# Residue replacements in a minibinder directed at Arabidopsis At5g50100

The target was At5g50100, an uncharacterized chloroplastic protein of Arabidopsis thaliana, and the sequence used may represent one domain of it. Its binding site was largely helical, combining aliphatic and aromatic side chains with several charged residues and a few loop positions. The starting design was a minibinder of 71 residues arranged in three helices.

Target sequence: IQGTSTDPVITPLKNREEPKPQNWKIKMLYDGDCPLCMREVNMLMERNEKHGTIKFVDISSNDYSPEDNQGLDYKTVMGQIHAIQSDGNVVKGVEAFRRLYEEVGLGWVYTITKFEPIGKLADVVYDVWAKYRLQVTGRPSIEAILEARKKDKVETCGESKNCKI

Starting binder sequence: NPRLEELFAMSLLKILIMLIYYMKNDPDKYDEFLSSLKDFKKNHGGNIEKFIIFVDDEFFSFIEYAEKKRQ

Predicted starting complex, target first:
């Protein structure tokens, strides 16, 4: 058979199996406009070349349709990673990454943490988190403290006199 | 910024995975990784995006190293 404009036109008559849309076991919904995100997406794409079990769906594409992807819109997927298994079940966050790694033969990576008796390593991870926590959680932890103090004053005052905030 | 929060949370998990593996299997790599982490925080630690990239580079190298050991 031929007559499809496959990636090389040069092999039209070969009895070659083309990738089937239903061969994937999990769809990864990713943001192609996010350079930081693309580092891990590219790693998974490279490894999936020999597995063929992950379908990659770019949510930033004009062709993206939430209707075809369990109703998942751009904002939802931007909040955390989502993946859709072939049965329609949606996984998200760490579970999505675990399943994606599993499909490219890297499932063992996430089992490394399974039996962890690790106070000392928690200190290292905590130090990293503490260094960057303001950048992750937003700028104004001091401003949040100051606003909490204002709210405490308003509640004390507002009950008796209807004071401003 | 929810994307940055997820990327950083994944960076923490990647660090934990590397620490556990190296501590159990390769003390020299454990010491090297701790040293690299310290040096990065001291010399470049004000930029969270550069830190995420650093962790990804270390993690992808770790995966290749650990895969070879499993062979």
């Amino acid at each position: 058979i031929q007559g499809t404009s496959t990636d090389p036109v040069i092999t039209p008559l070969k009895n070659r199996e083309e990738p089937k849309p239903q061969n994937w076991k999990i769809k990864m919904l990713y943001d192609g406009d996010c350079p930081l995100c693309m580092r891990e997406v590219n790693m998974l794409m490279e490894r999936n070349e020999k597995h063929g079990t992950i379908k990659f769906v770019d949510i930033s594409s004009n062709d993206y349709s939430p209707e075809d992807n369990q109703g998942l819109d751009y904002k939802t997927v931007m909040g955390q990673i989502h993946a859709i298994q072939s049965d329609g079940n949606v996984v998200k966050g760490v579970e999505a990454f675990r399943r994606l790694y599993e499909e490219v033969g890297l499932g063992w990576v996430y089992t490394i943490t399974k039996f962890e008796p690790i106070g000392k390593l928690a200190d290292v991870v905590y130090d990293v988190w503490a260094k960057y926590r303001l950048q992750v959680t937003g700028r104004p932890s001091i401003e949040a403290i100051l606003e909490a103090r204002k709210k405490d004053k308003v509640e004390t005052c507002g009950e008796s006199k209807n004071c401003k905030i | 910024n929810p994307r940055l929060e997820e990327l950083f949370a994944m960076s923490l998990l990647k660090i934990l995975i590397m620490l556990i593996y190296y501590m159990k299997n390769d003390p020299d790599k454990y010491d090297e990784f701790l040293s690299s982490l310290k040096d990065f925080k001291k010399n470049h630690g004000g930029n969270i995006e550069k830190f995420i990239i650093f962790v990804d580079d270390e993690f992808f190298s770790f995966i290749e190293y650990a895969e070879k050991k499993r062979q």

All effects on binding described here, like the structures themselves, were predicted computationally and were not measured in a laboratory.

Initially, binder helix 1 lay against hydrophobic target residues including Phe97, Ile112, Leu121 and Val128. Helix 3 reached target Leu36, Arg39, Leu106 and Trp108, while helix 2 made little contact. Each variant was built from, and compared with, the best design up to that point, termed the reference. Replacements always refer to the binder.

## 1. p.Lys41Met/p.Gly45Pro/p.Phe51Leu/p.Ile53Gln

In the starting binder, Lys41 grazed target Lys131, and the Gly45 backbone hydrogen-bonded to target Tyr132. Phe51 rested on target Val128 and Tyr132, and Ile53 on target Leu36 and Arg39. The variant was predicted to bind worse and was discarded. Met41 settled against target Val128, Lys131 and Tyr132, and positions 51 and 53 kept their partners, but Pro45 lost the hydrogen bond. Proline's rigid backbone may have contributed, although no replacement was isolated.

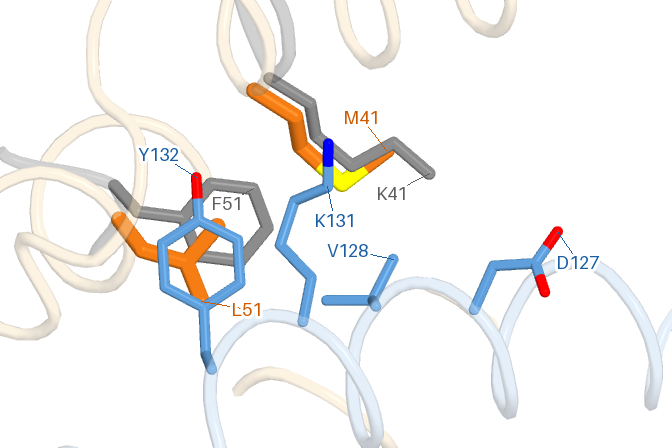
Binder p.Lys41Met and p.Phe51Leu near target Val128, Lys131 and Tyr132, with old side chains gray, new ones orange and target residues blue. In every panel, a dashed line is a polar contact in that particular model; the discussion ignores those that don't recur across predictions.

## 2. p.Pro2Glu/p.Glu5Lys/p.Glu6Met/p.Gly46Asp

Binder Pro2 brushed target Met78 and Gly79, and Glu5 contacted target Val136. Glu6 lay against target Gln80 and Ile81, hydrogen-bonding to the latter's backbone, while the Gly46 backbone bonded to target Gln135. Together, the replacements were predicted to impair binding and were rejected. Met6 preserved the packing, but both hydrogen bonds disappeared. Methionine is a poor substitute for a carboxylate as an acceptor, which plausibly explained part of the decline.

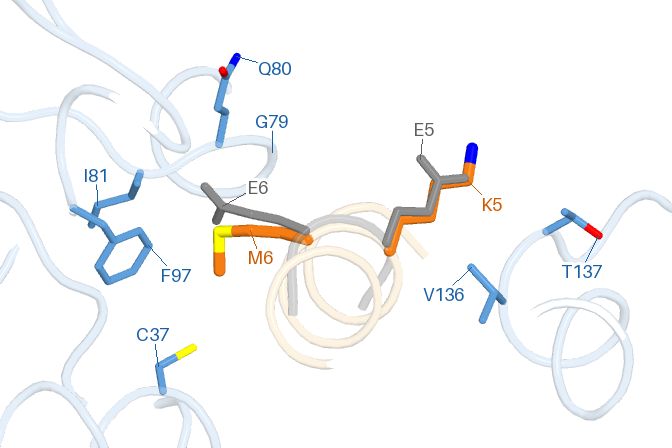
Binder p.Glu6Met and p.Glu5Lys with target Gln80, Ile81 and Val136.

## 3. p.Pro2Glu/p.Phe51Leu/p.Ile53Gln

This combination altered binder Pro2, near target Met78 and Gly79; Phe51, on target Val128 and Tyr132; and Ile53, on target Leu36 and Arg39. It was predicted to be deleterious, so the reference stood. Glu2 packed against target Gly79, and the other two positions retained their neighbours. Leucine may have suited target Tyr132 less well than an aromatic ring, but the contacts offered no clear explanation.

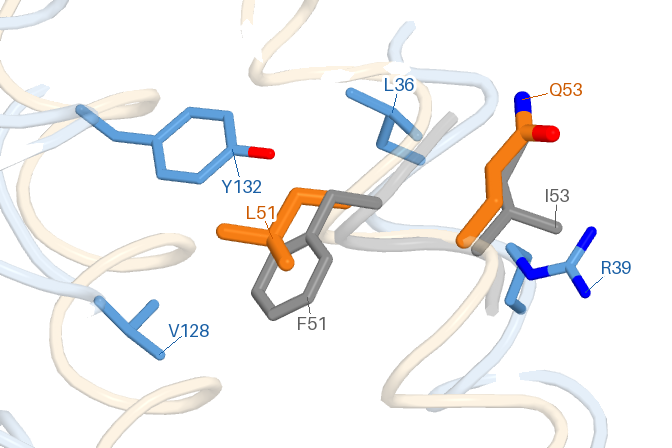
Binder p.Ile53Gln and p.Phe51Leu with target Leu36, Arg39, Val128 and Tyr132.

## 4. p.Glu5Lys/p.Gly46His/p.Ile53Thr/p.Asp56Gln

Binder Glu5 touched target Val136, and Gly46 hydrogen-bonded to target Gln135. Ile53 packed against target Leu36 and Arg39, which binder Asp56 only skimmed. The set was predicted to be neutral and was not adopted. Lys5 kept its contact, and Gln56 hydrogen-bonded to target Arg39 and the Leu36 backbone, perhaps offsetting the looser contacts of binder His46 and Thr53.

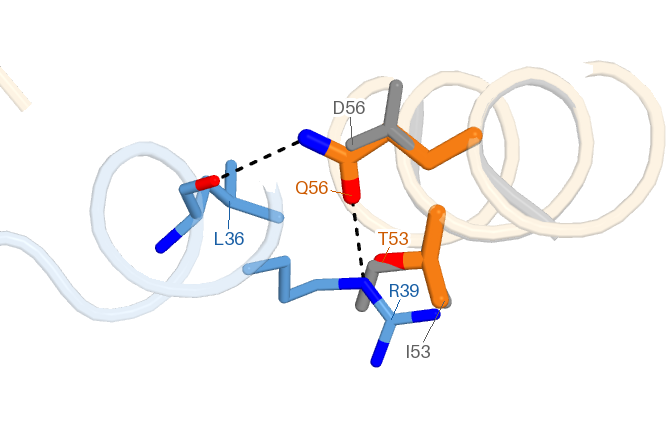
Binder p.Asp56Gln and p.Ile53Thr beside target Leu36 and Arg39.

## 5. p.Ile52Trp

Binder Ile52 made only marginal contact with target Leu36. Tryptophan here was predicted to impair binding and was not kept. Trp52 packed against that leucine, but binder Glu49 and Ile53 ceased to do so, suggesting that the bulky indole gained its contact at its neighbours' expense.

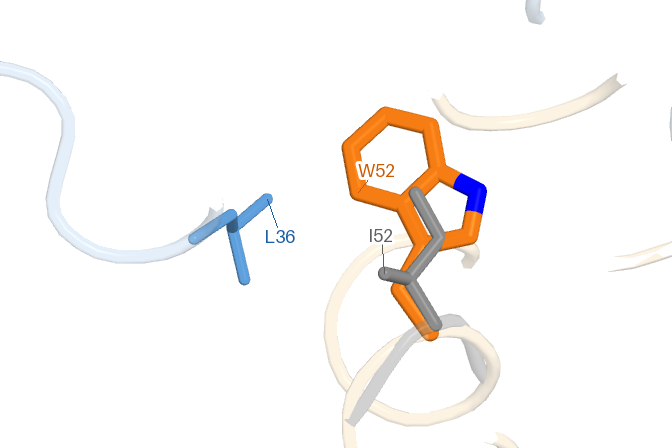
Binder p.Ile52Trp beside target Leu36.

## 6. p.Glu5Arg

Binder Glu5 lay against target Val136. The arginine variant was predicted to bind worse, leaving the reference unchanged. Arg5 retained the contact, while the distant binder Ile20 lost target Glu116 and Ile118. Charge reversal was an uncertain explanation, since lysine at position 5 had appeared in both a deleterious and a neutral combination.

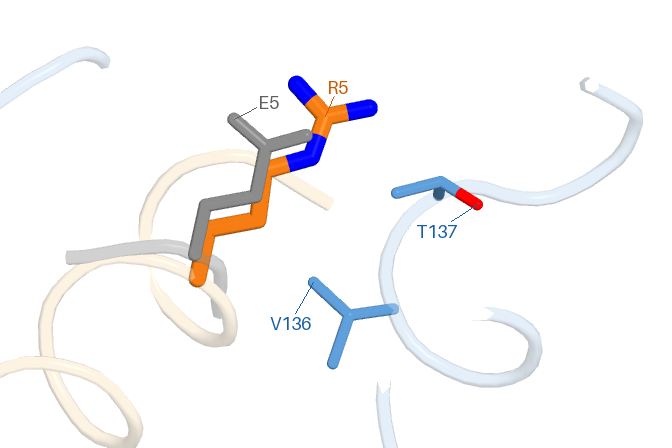
Binder p.Glu5Arg with target Val136 and Thr137.

## 7. p.Leu12Val/p.Ile48Val/p.Ile63Gln/p.Arg70Leu

Binder Leu12 sat among target Val125, Val128 and Trp129, and Ile48 engaged target Tyr132 and Gln135. Ile63 and Arg70 touched target Leu106 and Trp108, respectively. Predicted to be deleterious, the combination was dropped. The binder shifted, Val12 met target Ala122 and Val125, and Val48 had no stable partner. Leu70 kept its contact, and Gln63 gained a hydrogen bond to target Tyr101, apparently too little to compensate for the packing lost.

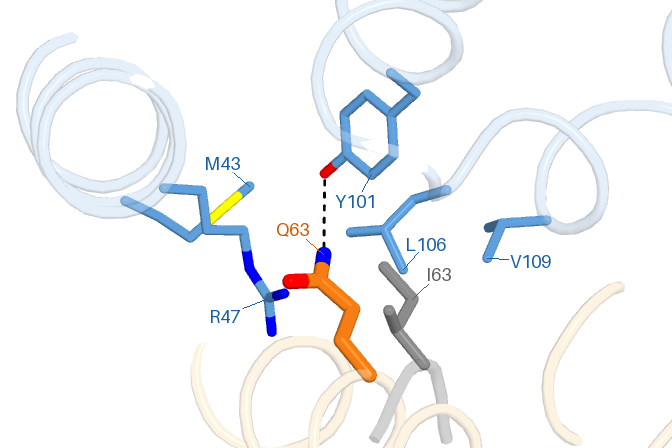
Binder p.Ile63Gln among target Met43, Tyr101 and Leu106.

## 8. p.Leu7Val/p.Phe51Lys/p.Phe59Met

Binder Leu7 contacted target Leu36, Phe51 contacted target Val128 and Tyr132, and Phe59 contacted target Tyr101 and Val109. Predicted binding was essentially unchanged, and the reference was retained. In a shifted pose, Val7 and Met59 made only glancing contacts, whereas Lys51 and Phe8 reached target Ile142. The new placement may have compensated for the lost aromatic packing.

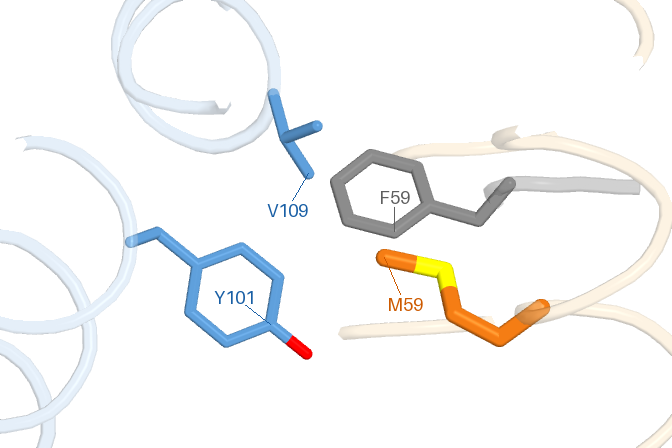
Binder p.Phe59Met with target Tyr101 and Val109.

## 9. p.Arg3Leu/p.Ile20Ser/p.Gly45Glu

Binder Arg3 touched target Cys34 and Cys37 and hydrogen-bonded to the target Val77 backbone. Ile20 covered target Ile112, Thr113, Glu116, Ile118 and Leu121, while Gly45 bonded to target Tyr132. The replacements were predicted to be neutral overall and were not carried forward. Ser20 and Glu45 largely disengaged, but Leu3 nestled among target Cys37, Met78, Gln80 and Ile81, forming a backbone hydrogen bond with Met78. Gains and losses possibly cancelled.

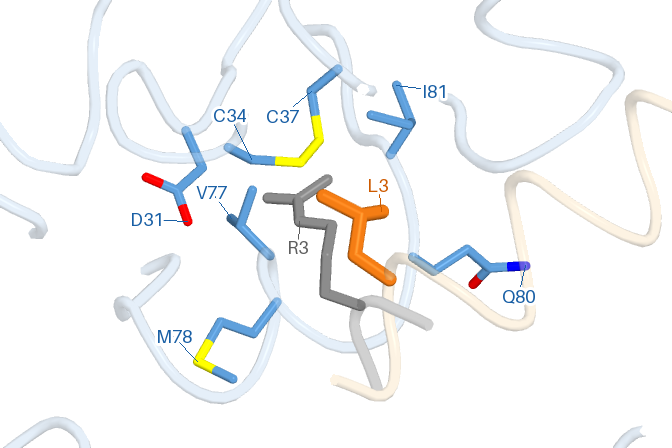
Binder p.Arg3Leu among target Cys34, Cys37, Val77, Met78 and Ile81.

## 10. p.Leu19Trp/p.Ile20Leu/p.Leu37Glu

Binder Leu19 rested on target Leu121 and Val124, Ile20 occupied the patch around target Ile112, and binder Leu37 grazed target Val124. This variant was predicted to bind better and became the reference. The pose shifted, bringing binder Glu37 against target Tyr132, while Trp19 had no persistent partner and Leu20 only brushed target Ile112. These sparse contacts did not explain the gain, which may have reflected the overall repositioning.

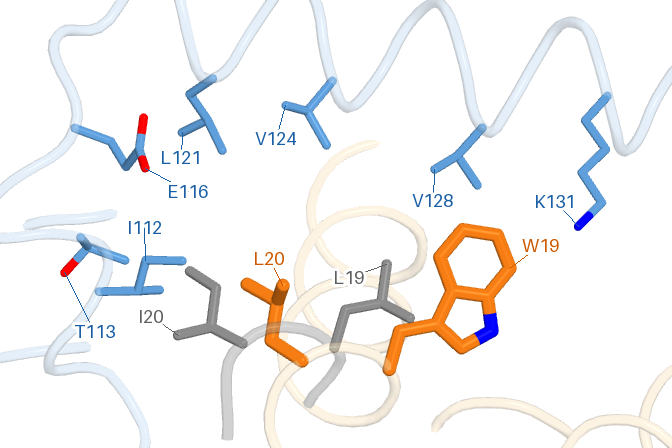
Binder p.Ile20Leu and p.Leu19Trp with target Ile112, Leu121 and Val124.

## 11. p.Ile48Val

In the new reference, binder Ile48 made no consistent contact with the target. Shortening it was predicted to be neutral, and isoleucine was retained. The binder moved again, leaving Val48 lightly touching target Arg133. Removing one carbon from an unengaged side chain presumably cost little.

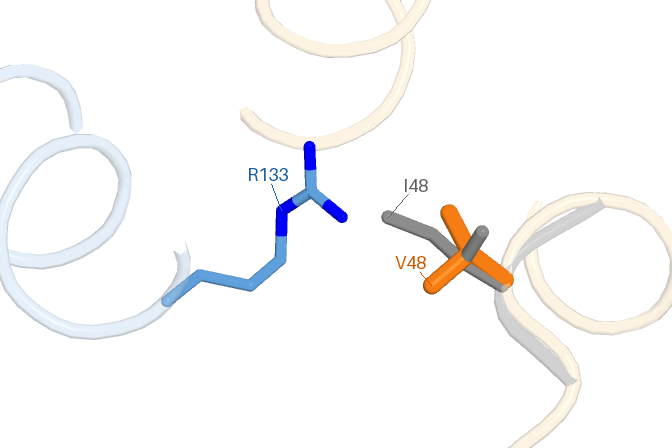
Binder p.Ile48Val near target Arg133, with the old binder superimposed on the new pose.

## 12. p.Trp19Leu/p.Leu20Ile/p.Lys41Met/p.Ile48Val

Binder Trp19 and Ile48 lacked stable partners, while Leu20 and Lys41 skimmed target Ile112 and Gln135, respectively. The combination was predicted to impair binding and was discarded. Nevertheless, all four new residues engaged: Leu19 with target Leu121 and Val124, Ile20 with the target Ile112 patch, Met41 with target Lys131 and Tyr132, and Val48 with target Tyr132 and Gln135. More extensive contact was thus a poor guide to the outcome.

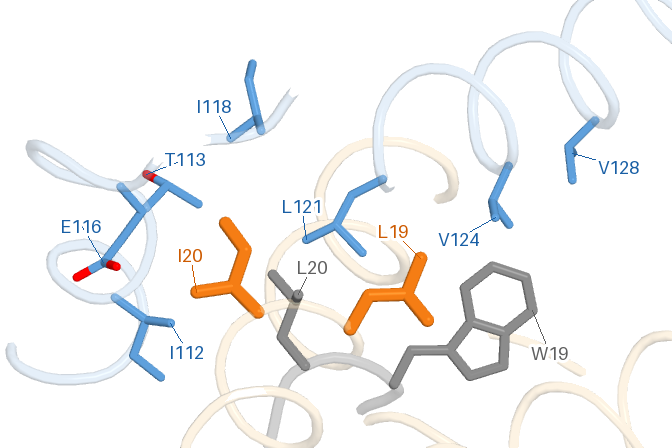
Binder p.Leu20Ile and p.Trp19Leu with target Ile112, Thr113, Leu121 and Val124.

## 13. p.Leu20Ile

Binder Leu20, in slight contact with target Ile112, was replaced alone. No appreciable change in binding was predicted, so the reference stood. Ile20 packed against target Ile112 and Ile118 in a shifted pose, suggesting that the position tolerated either branching pattern.

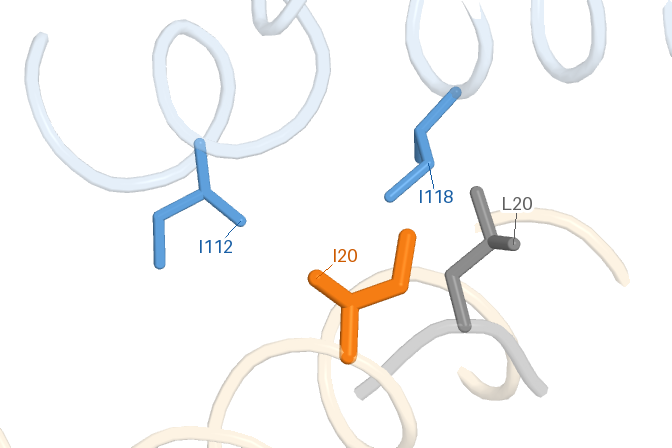
Binder p.Leu20Ile beside target Ile112 and Ile118.

## 14. p.Leu20Ile/p.Lys41Met/p.Ile48Val

Binder Leu20 and Lys41 scarcely reached target Ile112 and Gln135, and Ile48 was unengaged. The set was predicted to be neutral and was not adopted. Ile20 and Met41 found the same partners as in variant 12, and Val48 hydrogen-bonded through its backbone to target Gln135. Because the deleterious variant 12 differed only by p.Trp19Leu, the comparison favored tryptophan at position 19 in this background.

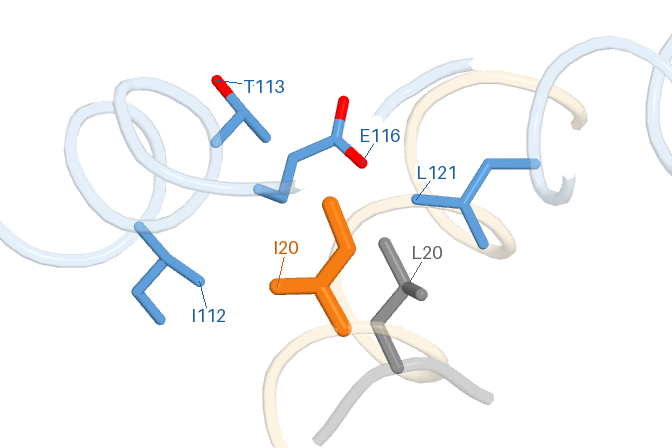
Binder p.Leu20Ile among target Ile112, Thr113, Glu116 and Leu121.

## 15. p.Leu20Ile/p.Met23Arg/p.Lys41Met/p.Ile53Gln

Binder Leu20 and Lys41 again began at the margins of target Ile112 and Gln135. Met23 had no lasting contact, and Ile53 lay on target Leu36 and Arg39. The replacements were predicted to improve binding slightly, and all four entered the reference. Ile20 contacted target Ile112, Thr113, Glu116 and Leu121, Met41 met target Lys131 and Tyr132, Gln53 kept its neighbours, and Arg23 remained free. Since Ile20 and Met41 also occurred in neutral variant 14, the added polarity at positions 23 and 53, or retention of Ile48, may have mattered.

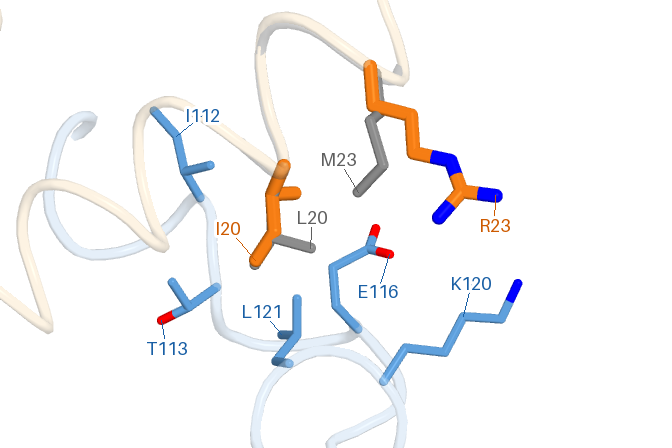
Binder p.Leu20Ile and p.Met23Arg near target Ile112, Glu116, Lys120 and Leu121, with the old binder superimposed on the new pose.

## 16. p.Ile17Gln

Binder Ile17 packed against target Val109, Tyr110 and Ile112. Glutamine was predicted to be slightly beneficial and was carried forward. Gln17 only brushed those residues and target Thr113, so the contacts did not account for the gain. One possibility is that glutamine, which generally suits helices better than β-branched isoleucine, eased the local geometry.

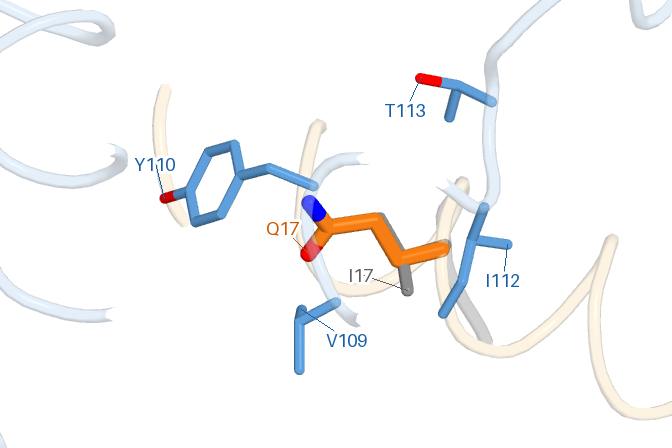
Binder p.Ile17Gln with target Val109, Tyr110, Ile112 and Thr113.

## 17. p.Trp19Leu/p.Arg23Met/p.Met41Lys

By this stage, binder Trp19 rested on target Lys120 and Val124, Met41 touched target Tyr132, and Arg23 had no stable partner. With the starting residues restored, the variant was predicted to bind worse and was rejected. Leu19 kept only target Val124, Met23 reached target Lys120 and Leu121, and Lys41 lay against target Lys131. Loss of the broad indole surface would agree with variants 12 and 14, although the neighbouring positive charges could also have contributed.

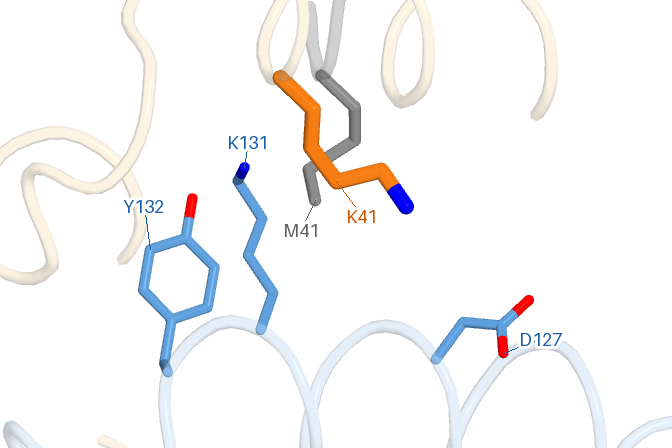
Binder p.Met41Lys with target Asp127, Lys131 and Tyr132.

## 18. p.Asn47Leu

Asn47, in a binder loop, lightly touched target Tyr132 and Gln135. Its replacement was predicted to be neutral and was not retained. Leu47 reached target Asn162, and binder His44 hydrogen-bonded to target Lys131, but contacts lost by binder Leu13, Trp19 and Gln53 may have balanced these gains.

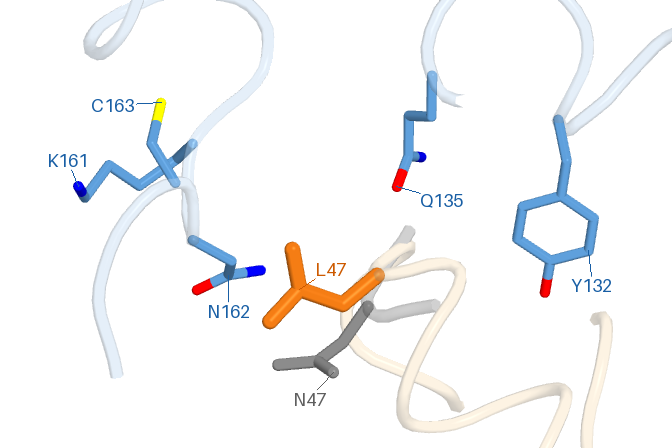
Binder p.Asn47Leu with target Tyr132, Gln135 and Asn162.

## The resulting design and the target's preferences

The best design was variant 16, which carried p.Ile17Gln/p.Leu19Trp/p.Met23Arg/p.Leu37Glu/p.Lys41Met/p.Ile53Gln relative to the start. It was predicted to bind far better than the starting design, and its interface was modelled with confidence.

Final binder sequence: NPRLEELFAMSLLKILQMWIYYRKNDPDKYDEFLSSEKDFMKNHGGNIEKFIQFVDDEFFSFIEYAEKKRQ

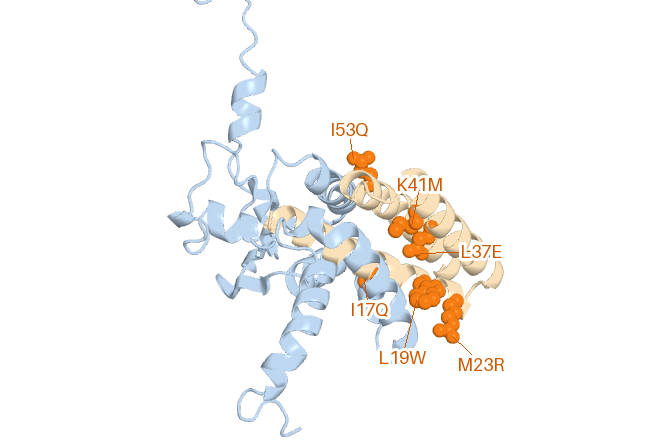
The final complex, with the target pale blue, the binder pale orange and side chains differing from the start shown as orange spheres.

The predictions favored a hydrophobic interface carried by binder helices 1 and 3. Binder Phe8, Leu12, Ile48 and Phe51 covered the region around target Val128 and Tyr132, while Leu16 and Ile20 met target Leu121. Binder Phe59, Phe60 and Ile63 lay on target Tyr101, Met43 and Leu106, respectively. Salt bridges joined binder Lys14 to target Glu40, binder Asp56 and Asp57 to target Arg39, and binder Glu67 to target Arg47. Binder Glu6 and Gly46 hydrogen-bonded to target Ile81 and Gln135. Many of these positions were never varied, so their importance was inferred from structure alone.

Among the positions tested, the predictions favored tryptophan over leucine at 19 and, slightly, glutamine over isoleucine at 17, while accepting either leucine or isoleucine at 20. Binder Arg23, Glu37, Met41 and Gln53 were supported only in combination. The predictions disfavored arginine at 5 and tryptophan at 52 and, with less certainty about the cause, combinations containing Met6, Val12, Pro45 or Leu51. They gave no support to adding contacts for their own sake.